Engineer: The target is pyrroloquinoline quinone biosynthesis protein PqqD from Rathayibacter, possibly just one domain: MEYGASGLLTASSRAWRKAASIAVIEETSKVTLLELDHEESRPLVLTGSALAVWNEIDGVSSQEDIARHLAGAFNRGRAAILEDVSAFLVQLADAHIIVSAAEASVDAARRAS

The starting design is a 90-residue minibinder: NLINYKMKILKFLLEMPADKKLLEAINKIIEDSGLKIKITDYIIFESSDDKPEMIVKIKIEFPESVDNIDMMKAAKKVHKKIKEVIKEFE

Modelled complex:
């Protein structure tokens, strides 16, 4: 079985890391973020569950790992939490706030010009 | 109130004493900004293309009267100016 066994494509693409150029203001109950390399980027304010998800992004945790860690804290069904976490991570990736490990490796290799 | 961020700088033009020139250019931007900005660290390493890269960590302090959105806009302006200056070294 090649799914999962080809860790360079599958396992890395499911782990998320924070982008390299993000301005961060941390406060007790919120974080304010701005991605710095894309002109269209706008400030994001994360509180509550969104902040909890942001704090779980560590470059090695999958969306399933993040959902599992947060299930008790949110007192919700695990399937619903996974759906919400997955949708939020897609939004962050679309905003260039996070990248997969595979995408980060490709970008590093292509930065020659 | 503090902003911390990192930026990568492609150093293909920095193999000379350009580290000092780059830091001087960044310090000029800092002085011209009127902001309390400090470069807290920098790391020089070779990229996958055998070109040196520099990661610069920057801390910007703002008066408490400046809200988070305005702090972010200012940080983006500083980042953009630094990137423009770096292009002169490329």
């Amino acid at each position: 079985m090649e799914y999962g066994a080809s860790g360079l494509l599958t396992a890395s693409s499911r782990a998320w890391r924070k982008a390299a150029s993000i301005a961060v203001i941390e406060e007790t109950s919120k974080v304010t973020l701005l991605e710095l390399d894309h002109e269209e980027s706008r400030p994001l304010v994360l509180t509550g569950s969104a902040l909890a998800v942001w704090n779980e992004i560590d470059g090695v945790s999958s969306q399933e790992d993040i959902a599992r860690h947060l299930a008790g804290a949110f007192n919700r069904g695990r399937a619903a939490i996974l759906e919400d976490v997955s949708a939020f991570l897609v939004q962050l990736a679309d905003a260039h706030i996070i990248v997969s490990a595979a995408e980060a490796s490709v970008d590093a290799a292509r930065r020659a010009s | 109130n503090l902003i911390n961020y990192k930026m990568k700088i492609l150093k293909f033009l920095l193999e000379m004493p350009a580290d000092k020139k780059l830091l001087e250019a960044i310090n000029k931007i800092i002085e011209d900004s009127g902001l309390k900005i400090k470069i807290t660290d920098y790391i020089i390493f070779e990229s996958s293309d055998d070109k040196p890269e520099m990661i610069v960590k920057i801390k910007i302090e703002f008066p408490e009267s400046v809200d988070n959105i305005d702090m972010m806009k200012a940080a983006k302006k500083v980042h953009k100016k630094i990137k423009e200056v770096i292009k002169e070294f490329e």

How does it sit?

Analyst: Every structure and outcome here is a computed prediction, with no assay behind it. The binder leans mainly on its second helix. Its Met72 lies against the target's strands, at residues 23 to 25 and 32 to 34, while its Lys76, His79 and Lys83 reach the target loop around Leu36 and Asp37. Near the binder's N-terminus, Ile3 touches target Ala23 and Ile25, and Tyr5 touches target Leu36.

Engineer: The binder's Asn68, in that helix, rests on target Ile25 and hydrogen-bonds to Glu27 and Thr32. Would an N68H mutant be predicted to lose grip?

Analyst: Yes, its modelled grip loosens, and no reliable pose emerges. The bulkier ring may be hard to accommodate in this particular arrangement. The starting design remains the current lead.

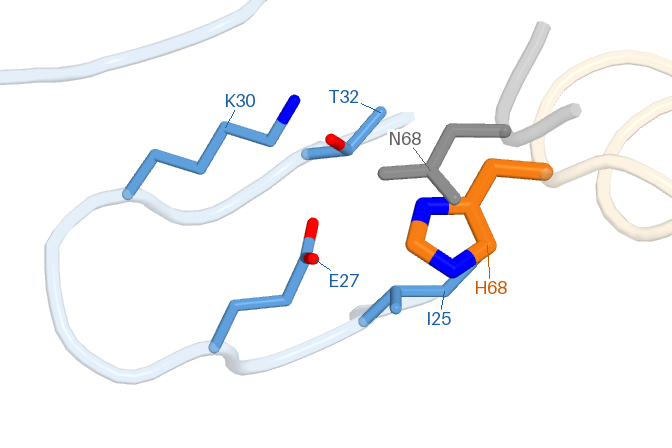
N68H beside target Ile25, Glu27, Lys30 and Thr32, with the old side chain gray, the new one orange and target residues blue. The close-ups each come from a single predicted structure, whose polar contacts are dashed; some don't hold up in repeat predictions, and the text doesn't count them.

Engineer: Tyr42, in the binder's second strand, has no consistent target contact. Suppose Y42H were introduced. What would happen to predicted binding?

Analyst: It would likely improve, and this becomes the current lead. His42 makes no steady contact either, but the pose shifts. The binder's Ile3 and Tyr5 let go, and its first strand engages: Leu10 meets target Ala23 and Ile25, and Lys11 pairs backbone to backbone with target Val24. The effect seems indirect, and the contacts don't reveal its cause.

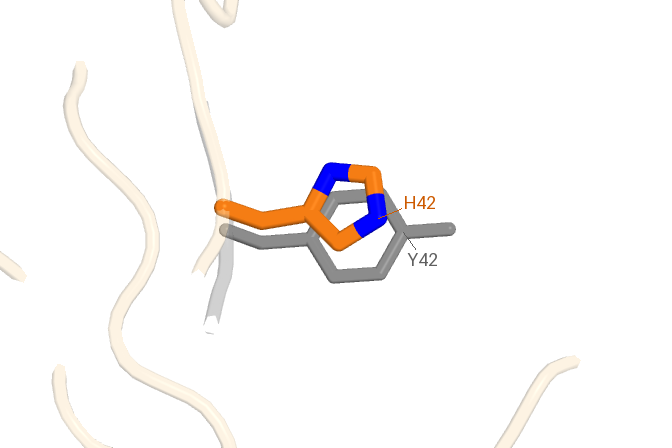
Y42H, with the old binder laid onto the new pose and no target residue close enough to draw.

Engineer: Take the binder's Leu10, against target Ala23 and Ile25. Does L10F help or hurt in the prediction?

Analyst: It hurts badly, leaving no dependable pose. A rigid aromatic ring is probably too bulky for the space leucine fills.

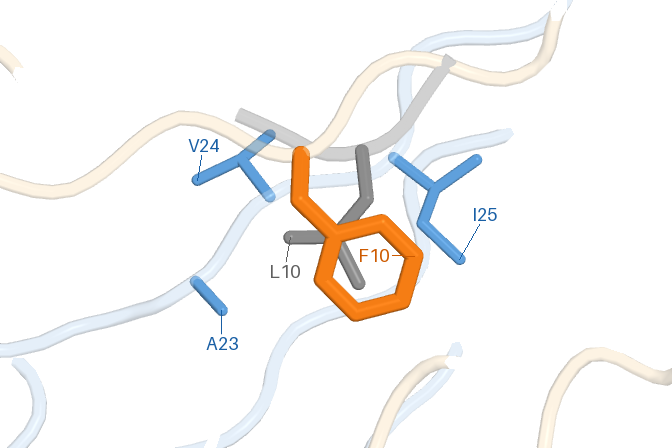
L10F with target Ala23, Val24 and Ile25.

Engineer: Is L10Q, replacing the same contact with Ala23 and Ile25, likely to harm binding?

Analyst: Yes, it is predicted to be harmful. Gln10 finds no steady partner, the backbone pairing with target Val24 disappears, and the binder shifts back onto its Ile3 and Tyr5. A polar amide presumably cannot hold the strand against this hydrophobic patch.

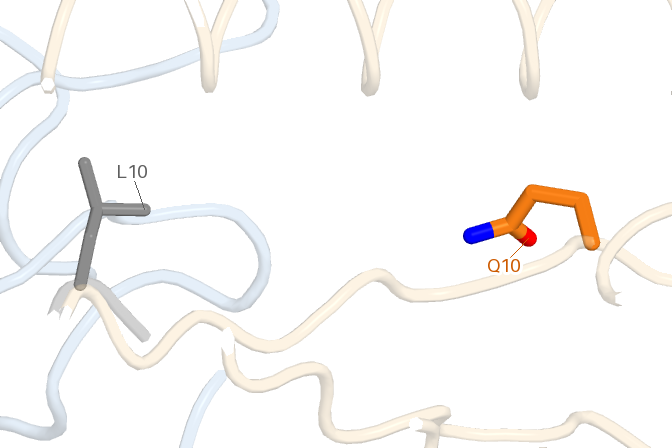
L10Q, with the old binder laid onto the new pose and no target residue near enough to show.

Engineer: The binder's Lys76, in the second helix, now rests on target Leu36. Is K76E expected to bind more tightly than the current lead?

Analyst: No, predicted binding is far weaker, with no trustworthy pose. That target loop carries Glu35, Asp37 and Glu39, so another negative charge is probably repelled.

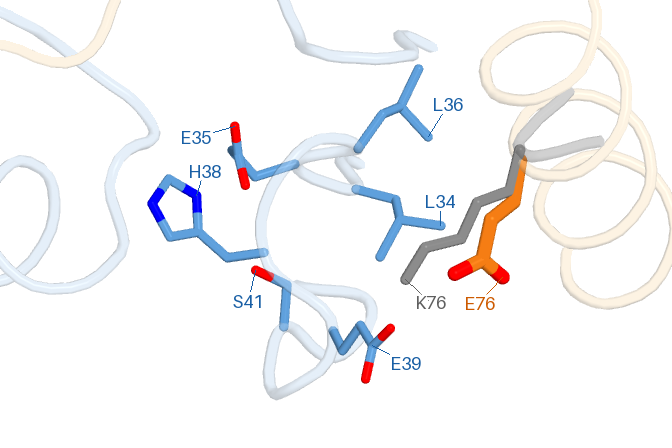
K76E with target Leu34, Glu35, Leu36, His38, Glu39 and Ser41.

Engineer: Back to the binder's Leu10, on target Ala23 and Ile25. Say whether L10W raises predicted binding.

Analyst: It doesn't; it lowers it, and the placement becomes uncertain. Tryptophan is hydrophobic but, like phenylalanine, seems the wrong size and shape.

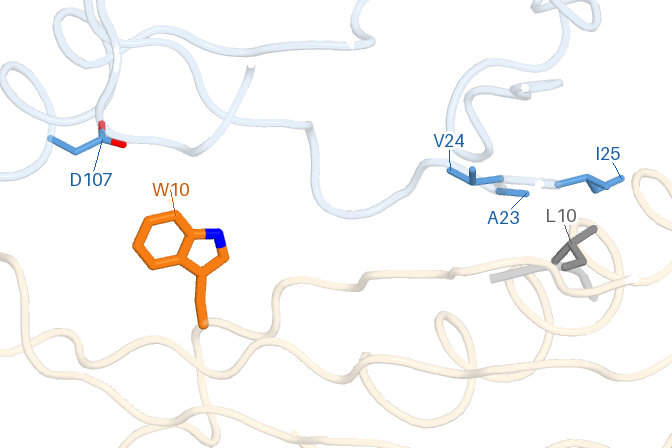
L10W laid onto the earlier pose, with target Ala23, Val24 and Ile25.

Engineer: In the binder's first strand, Ile9 grazes target residues 24 to 26, Phe12 contacts Ala23 and Leu36, and Leu13 contacts Ala20. Would a mutant with I9P, F12Q and L13F lose grip?

Analyst: Yes, its predicted grip loosens sharply, and no convincing pose remains. Proline tends to disrupt strands, and glutamine gives up a hydrophobic contact, but the blame can't be divided among these mutations.

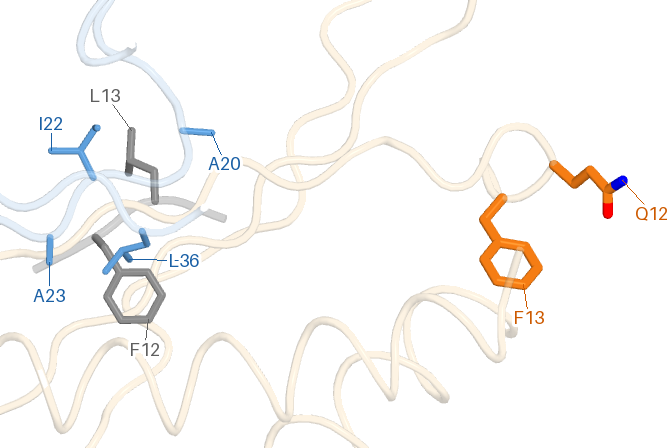
F12Q and L13F laid onto the earlier pose, with target Ala20, Ile22, Ala23 and Leu36.

Engineer: The binder's Met71, in the second helix, lies against target Ile25. What would M71R do to predicted binding?

Analyst: It would probably weaken it. Arg71 still reaches Ile25, but the pose moves, costing the binder its Leu10 contacts and its pairing with target Val24. A charged group may fit poorly where helix and strand share a hydrophobic surface.

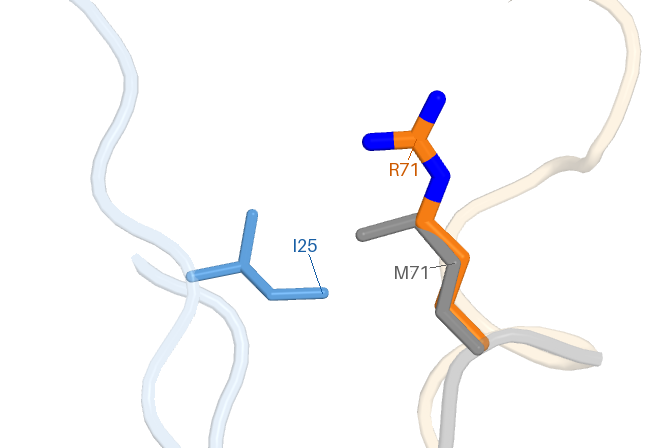
M71R with target Ile25.

Engineer: The binder's Leu10 and Met71 both touch target Ile25, and its Met72 spans Ala23, Ile25 and residues 32 to 34. Do L10F, M71L and M72V together help or hurt?

Analyst: They hurt predicted binding severely, and no pose is credible. L10F alone was similarly damaging and could account for it, so this says little about the other mutations.

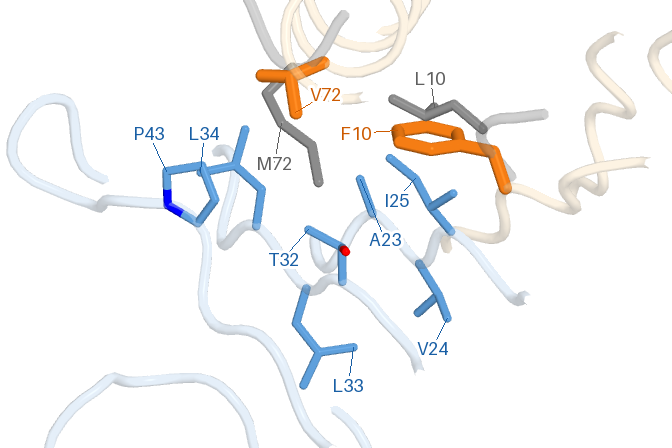
L10F and M72V with target Ala23, Val24, Ile25, Thr32, Leu33, Leu34 and Pro43.

Engineer: Ala75, in the binder's second helix, only brushes target Ala23. Is A75Y likely to be harmful?

Analyst: Yes, the prediction is weaker binding. Tyr75 reaches target Ala23 and Leu36, and the helix gains contacts with Val24, Glu35 and Pro43. But the pose shifts, and the binder's Leu10 contacts and strand pairing go. The ring may crowd out the strand, a loss the new contacts apparently don't repay.

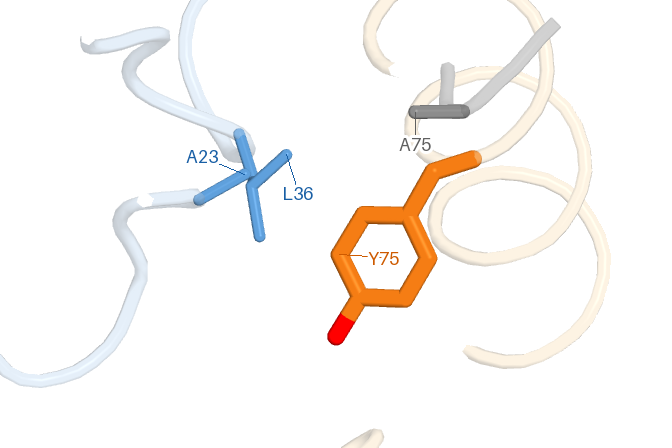
A75Y with target Ala23 and Leu36.

Engineer: The binder's Lys11 pairs with the backbone of target Val24 and forms a salt bridge with Glu26. Is K11T predicted to bind more tightly than the current lead?

Analyst: Yes, much more tightly, and it becomes the current lead. Thr11 keeps the pairing without the salt bridge. In the helix, the binder's Lys76 and Lys80 gain salt bridges to target Glu39 and its Ile69 meets Pro43, although its His79 loses contacts with Ser21 and Asp37. Beta-branched threonine favors a strand conformation, which plausibly steadies the paired edge.

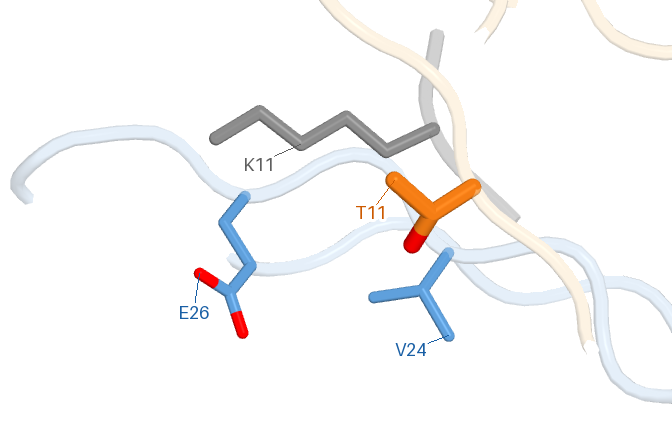
K11T with target Val24 and Glu26.

Engineer: Lys81, in the binder's second helix, has no steady partner on the target. Say whether K81E raises predicted binding.

Analyst: It doesn't; binding is about flat, so the mutation isn't kept. Glu81 has no partner either. The neighboring Lys80 loses its salt bridge to target Glu39, suggesting that bridge contributes little.

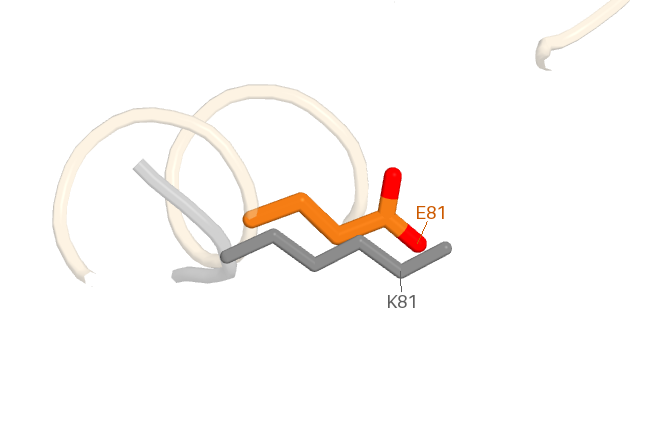
K81E, with no target residue close enough to draw.

Engineer: The binder's Lys76 now touches target Leu36 and holds Glu39 by a salt bridge and a hydrogen bond to its backbone. Would K76R lose grip?

Analyst: No, its modelled grip stays about the same, and lysine stays. Arg76 lies against target Leu34 and Glu39 and hydrogen-bonds to the backbone of Glu35, His38 and Glu39. Either positive side chain seems to suit this acidic loop.

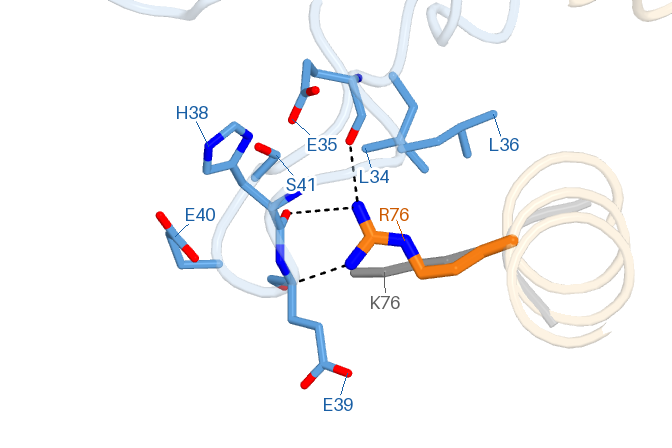
K76R with target Leu34, Glu35, Leu36, His38, Glu39, Glu40 and Ser41.

Engineer: The binder's Leu10 still sits on target Ala23 and Ile25. Suppose L10W were introduced with Thr11 now beside it. What would happen?

Analyst: Predicted binding would weaken greatly, again without a reliable pose. The improved strand apparently makes no more room for a large ring.

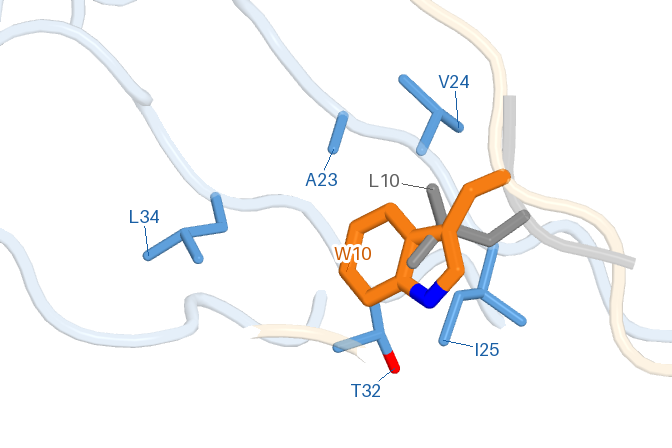
L10W with target Ala23, Val24, Ile25, Thr32 and Leu34.

Engineer: The binder's Thr11 pairs with target Val24, its loop residue Glu46 has no steady contact, and its Asn68 touches Ile25 and hydrogen-bonds to Glu27 and Thr32. Do T11V, E46V and N68L together help or hurt?

Analyst: They hurt in the prediction. Val11 keeps the pairing, Val46 skims target Arg110, and Leu68 keeps Ile25 but cannot make the hydrogen bonds. The binder's Ile69 and Lys80 also lose their contacts with Pro43 and Glu39. The missing hydrogen bonds are a plausible cause, though no mutation is isolated.

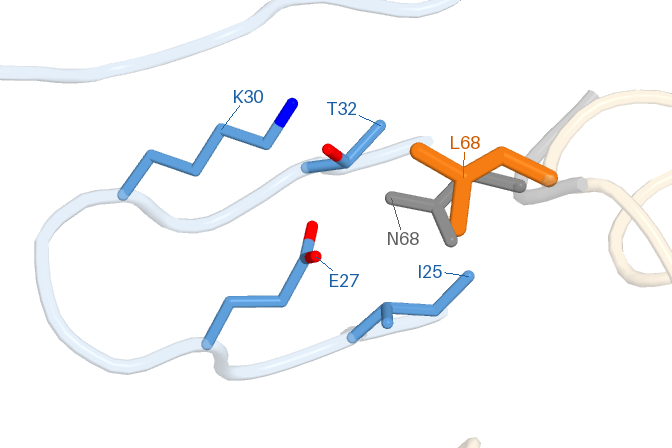
N68L with target Ile25, Glu27, Lys30 and Thr32.

Engineer: The binder's Leu13 rests on target Ala20 and pairs with its backbone. Is L13F alone likely to be harmful?

Analyst: No, it is predicted to be neutral, and isn't carried forward. Phe13 preserves both interactions, while the binder's Lys80 loses its bridge to Glu39. The backbone may matter more than the side chain here.

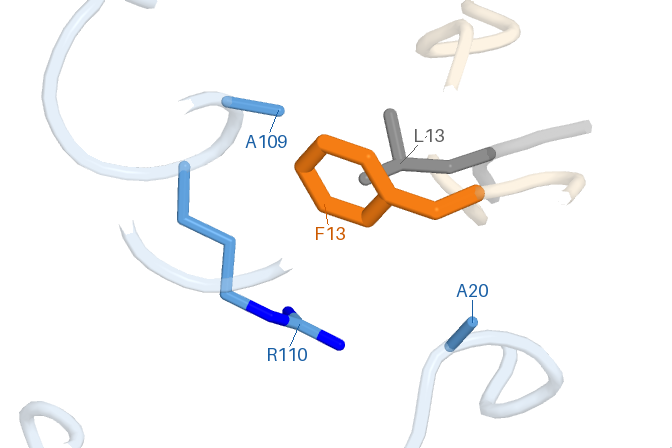
L13F with target Ala20, Ala109 and Arg110.

Engineer: Besides Leu13 on target Ala20, the binder has Met72 on Ala23, Ile25 and residues 32 to 34, and Lys73, without steady contact. Is a mutant with L13G, M72V and K73Y expected to bind more tightly than the current lead?

Analyst: Yes, predicted binding is tighter, making it the current lead. Gly13 keeps the Ala20 pairing and adds a backbone hydrogen bond to target Ser21. Val72 trades Thr32 and Leu33 for Pro43, and Tyr73 covers Leu34 and Pro43. The binder's Asn68 also settles against Thr32, and its Lys76 against Leu34. Broader hydrophobic coverage may explain the gain, but the credit belongs to the set.

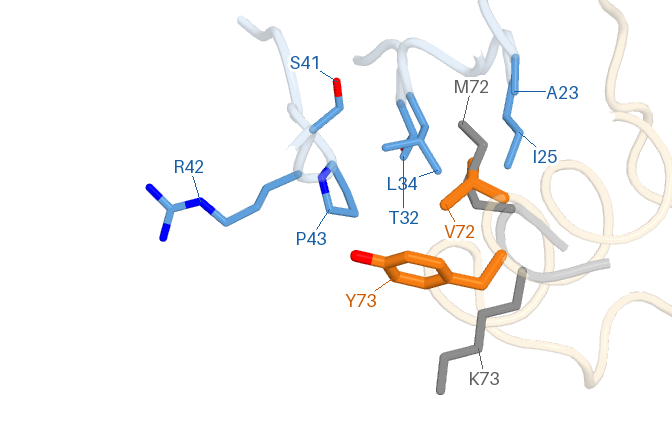
M72V and K73Y with target Ala23, Ile25, Thr32, Leu34, Ser41, Arg42 and Pro43.

Engineer: Phe45, in the binder's second strand, has no steady contact. Its Asn68 engages target Ile25, Glu27 and Thr32, and its Lys76 engages Leu34, Leu36 and Glu39. Say whether F45L, N68H and K76R together raise predicted binding.

Analyst: They don't; it is essentially flat, and the current lead stands. Leu45 makes no steady contact. His68 keeps the hydrogen bonds to Glu27 and Thr32, so histidine can fit in this setting. Arg76 bonds to the backbone of target Glu39 and Ser41, but lacks the salt bridge and approaches the like-charged Arg42. Small gains and losses may cancel.

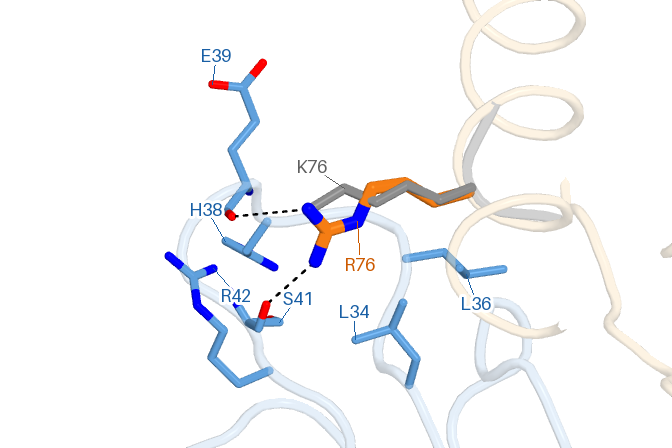
K76R with target Leu34, Leu36, His38, Glu39, Ser41 and Arg42.

Engineer: Which design is best overall?

Analyst: The one carrying Y42H, K11T, L13G, M72V and K73Y. It is predicted to bind far better than the start, with a confidently modelled interface: NLINYKMKILTFGLEMPADKKLLEAINKIIEDSGLKIKITDHIIFESSDDKPEMIVKIKIEFPESVDNIDMVYAAKKVHKKIKEVIKEFE

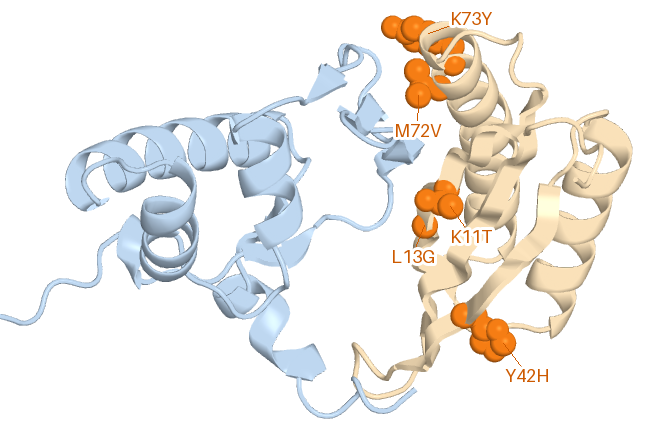
The final complex, with the target pale blue, the binder pale orange and side chains that differ from the start as orange spheres.

Engineer: So what does this target want from a binder?

Analyst: The predictions favor a strand and a helix engaging together. On the binder's strand, positions 11 and 13 pair with the backbone of target Val24 and Ala20, with threonine preferred over lysine at 11 and varied sizes tolerated at 13. Leu10 covers target Ala23 and Ile25, and Phe12 covers Leu36. His42 appears to support this pose indirectly.

On the helix, they favor hydrophobic side chains at 69, 71, 72 and 73, across target Ile25, Leu34 and Pro43. Position 68 seems to want a hydrogen-bonding group for Glu27 and Thr32. Position 76 wants a positive charge for the acidic loop, which the binder's His79, Lys80 and Lys83 also contact.

They disfavor aromatic rings or glutamine at 10, arginine at 71, a bulky ring at 75 and negative charge at 76. Every mutant that gives up the strand pairing is predicted to bind more weakly, even when it gains contacts elsewhere.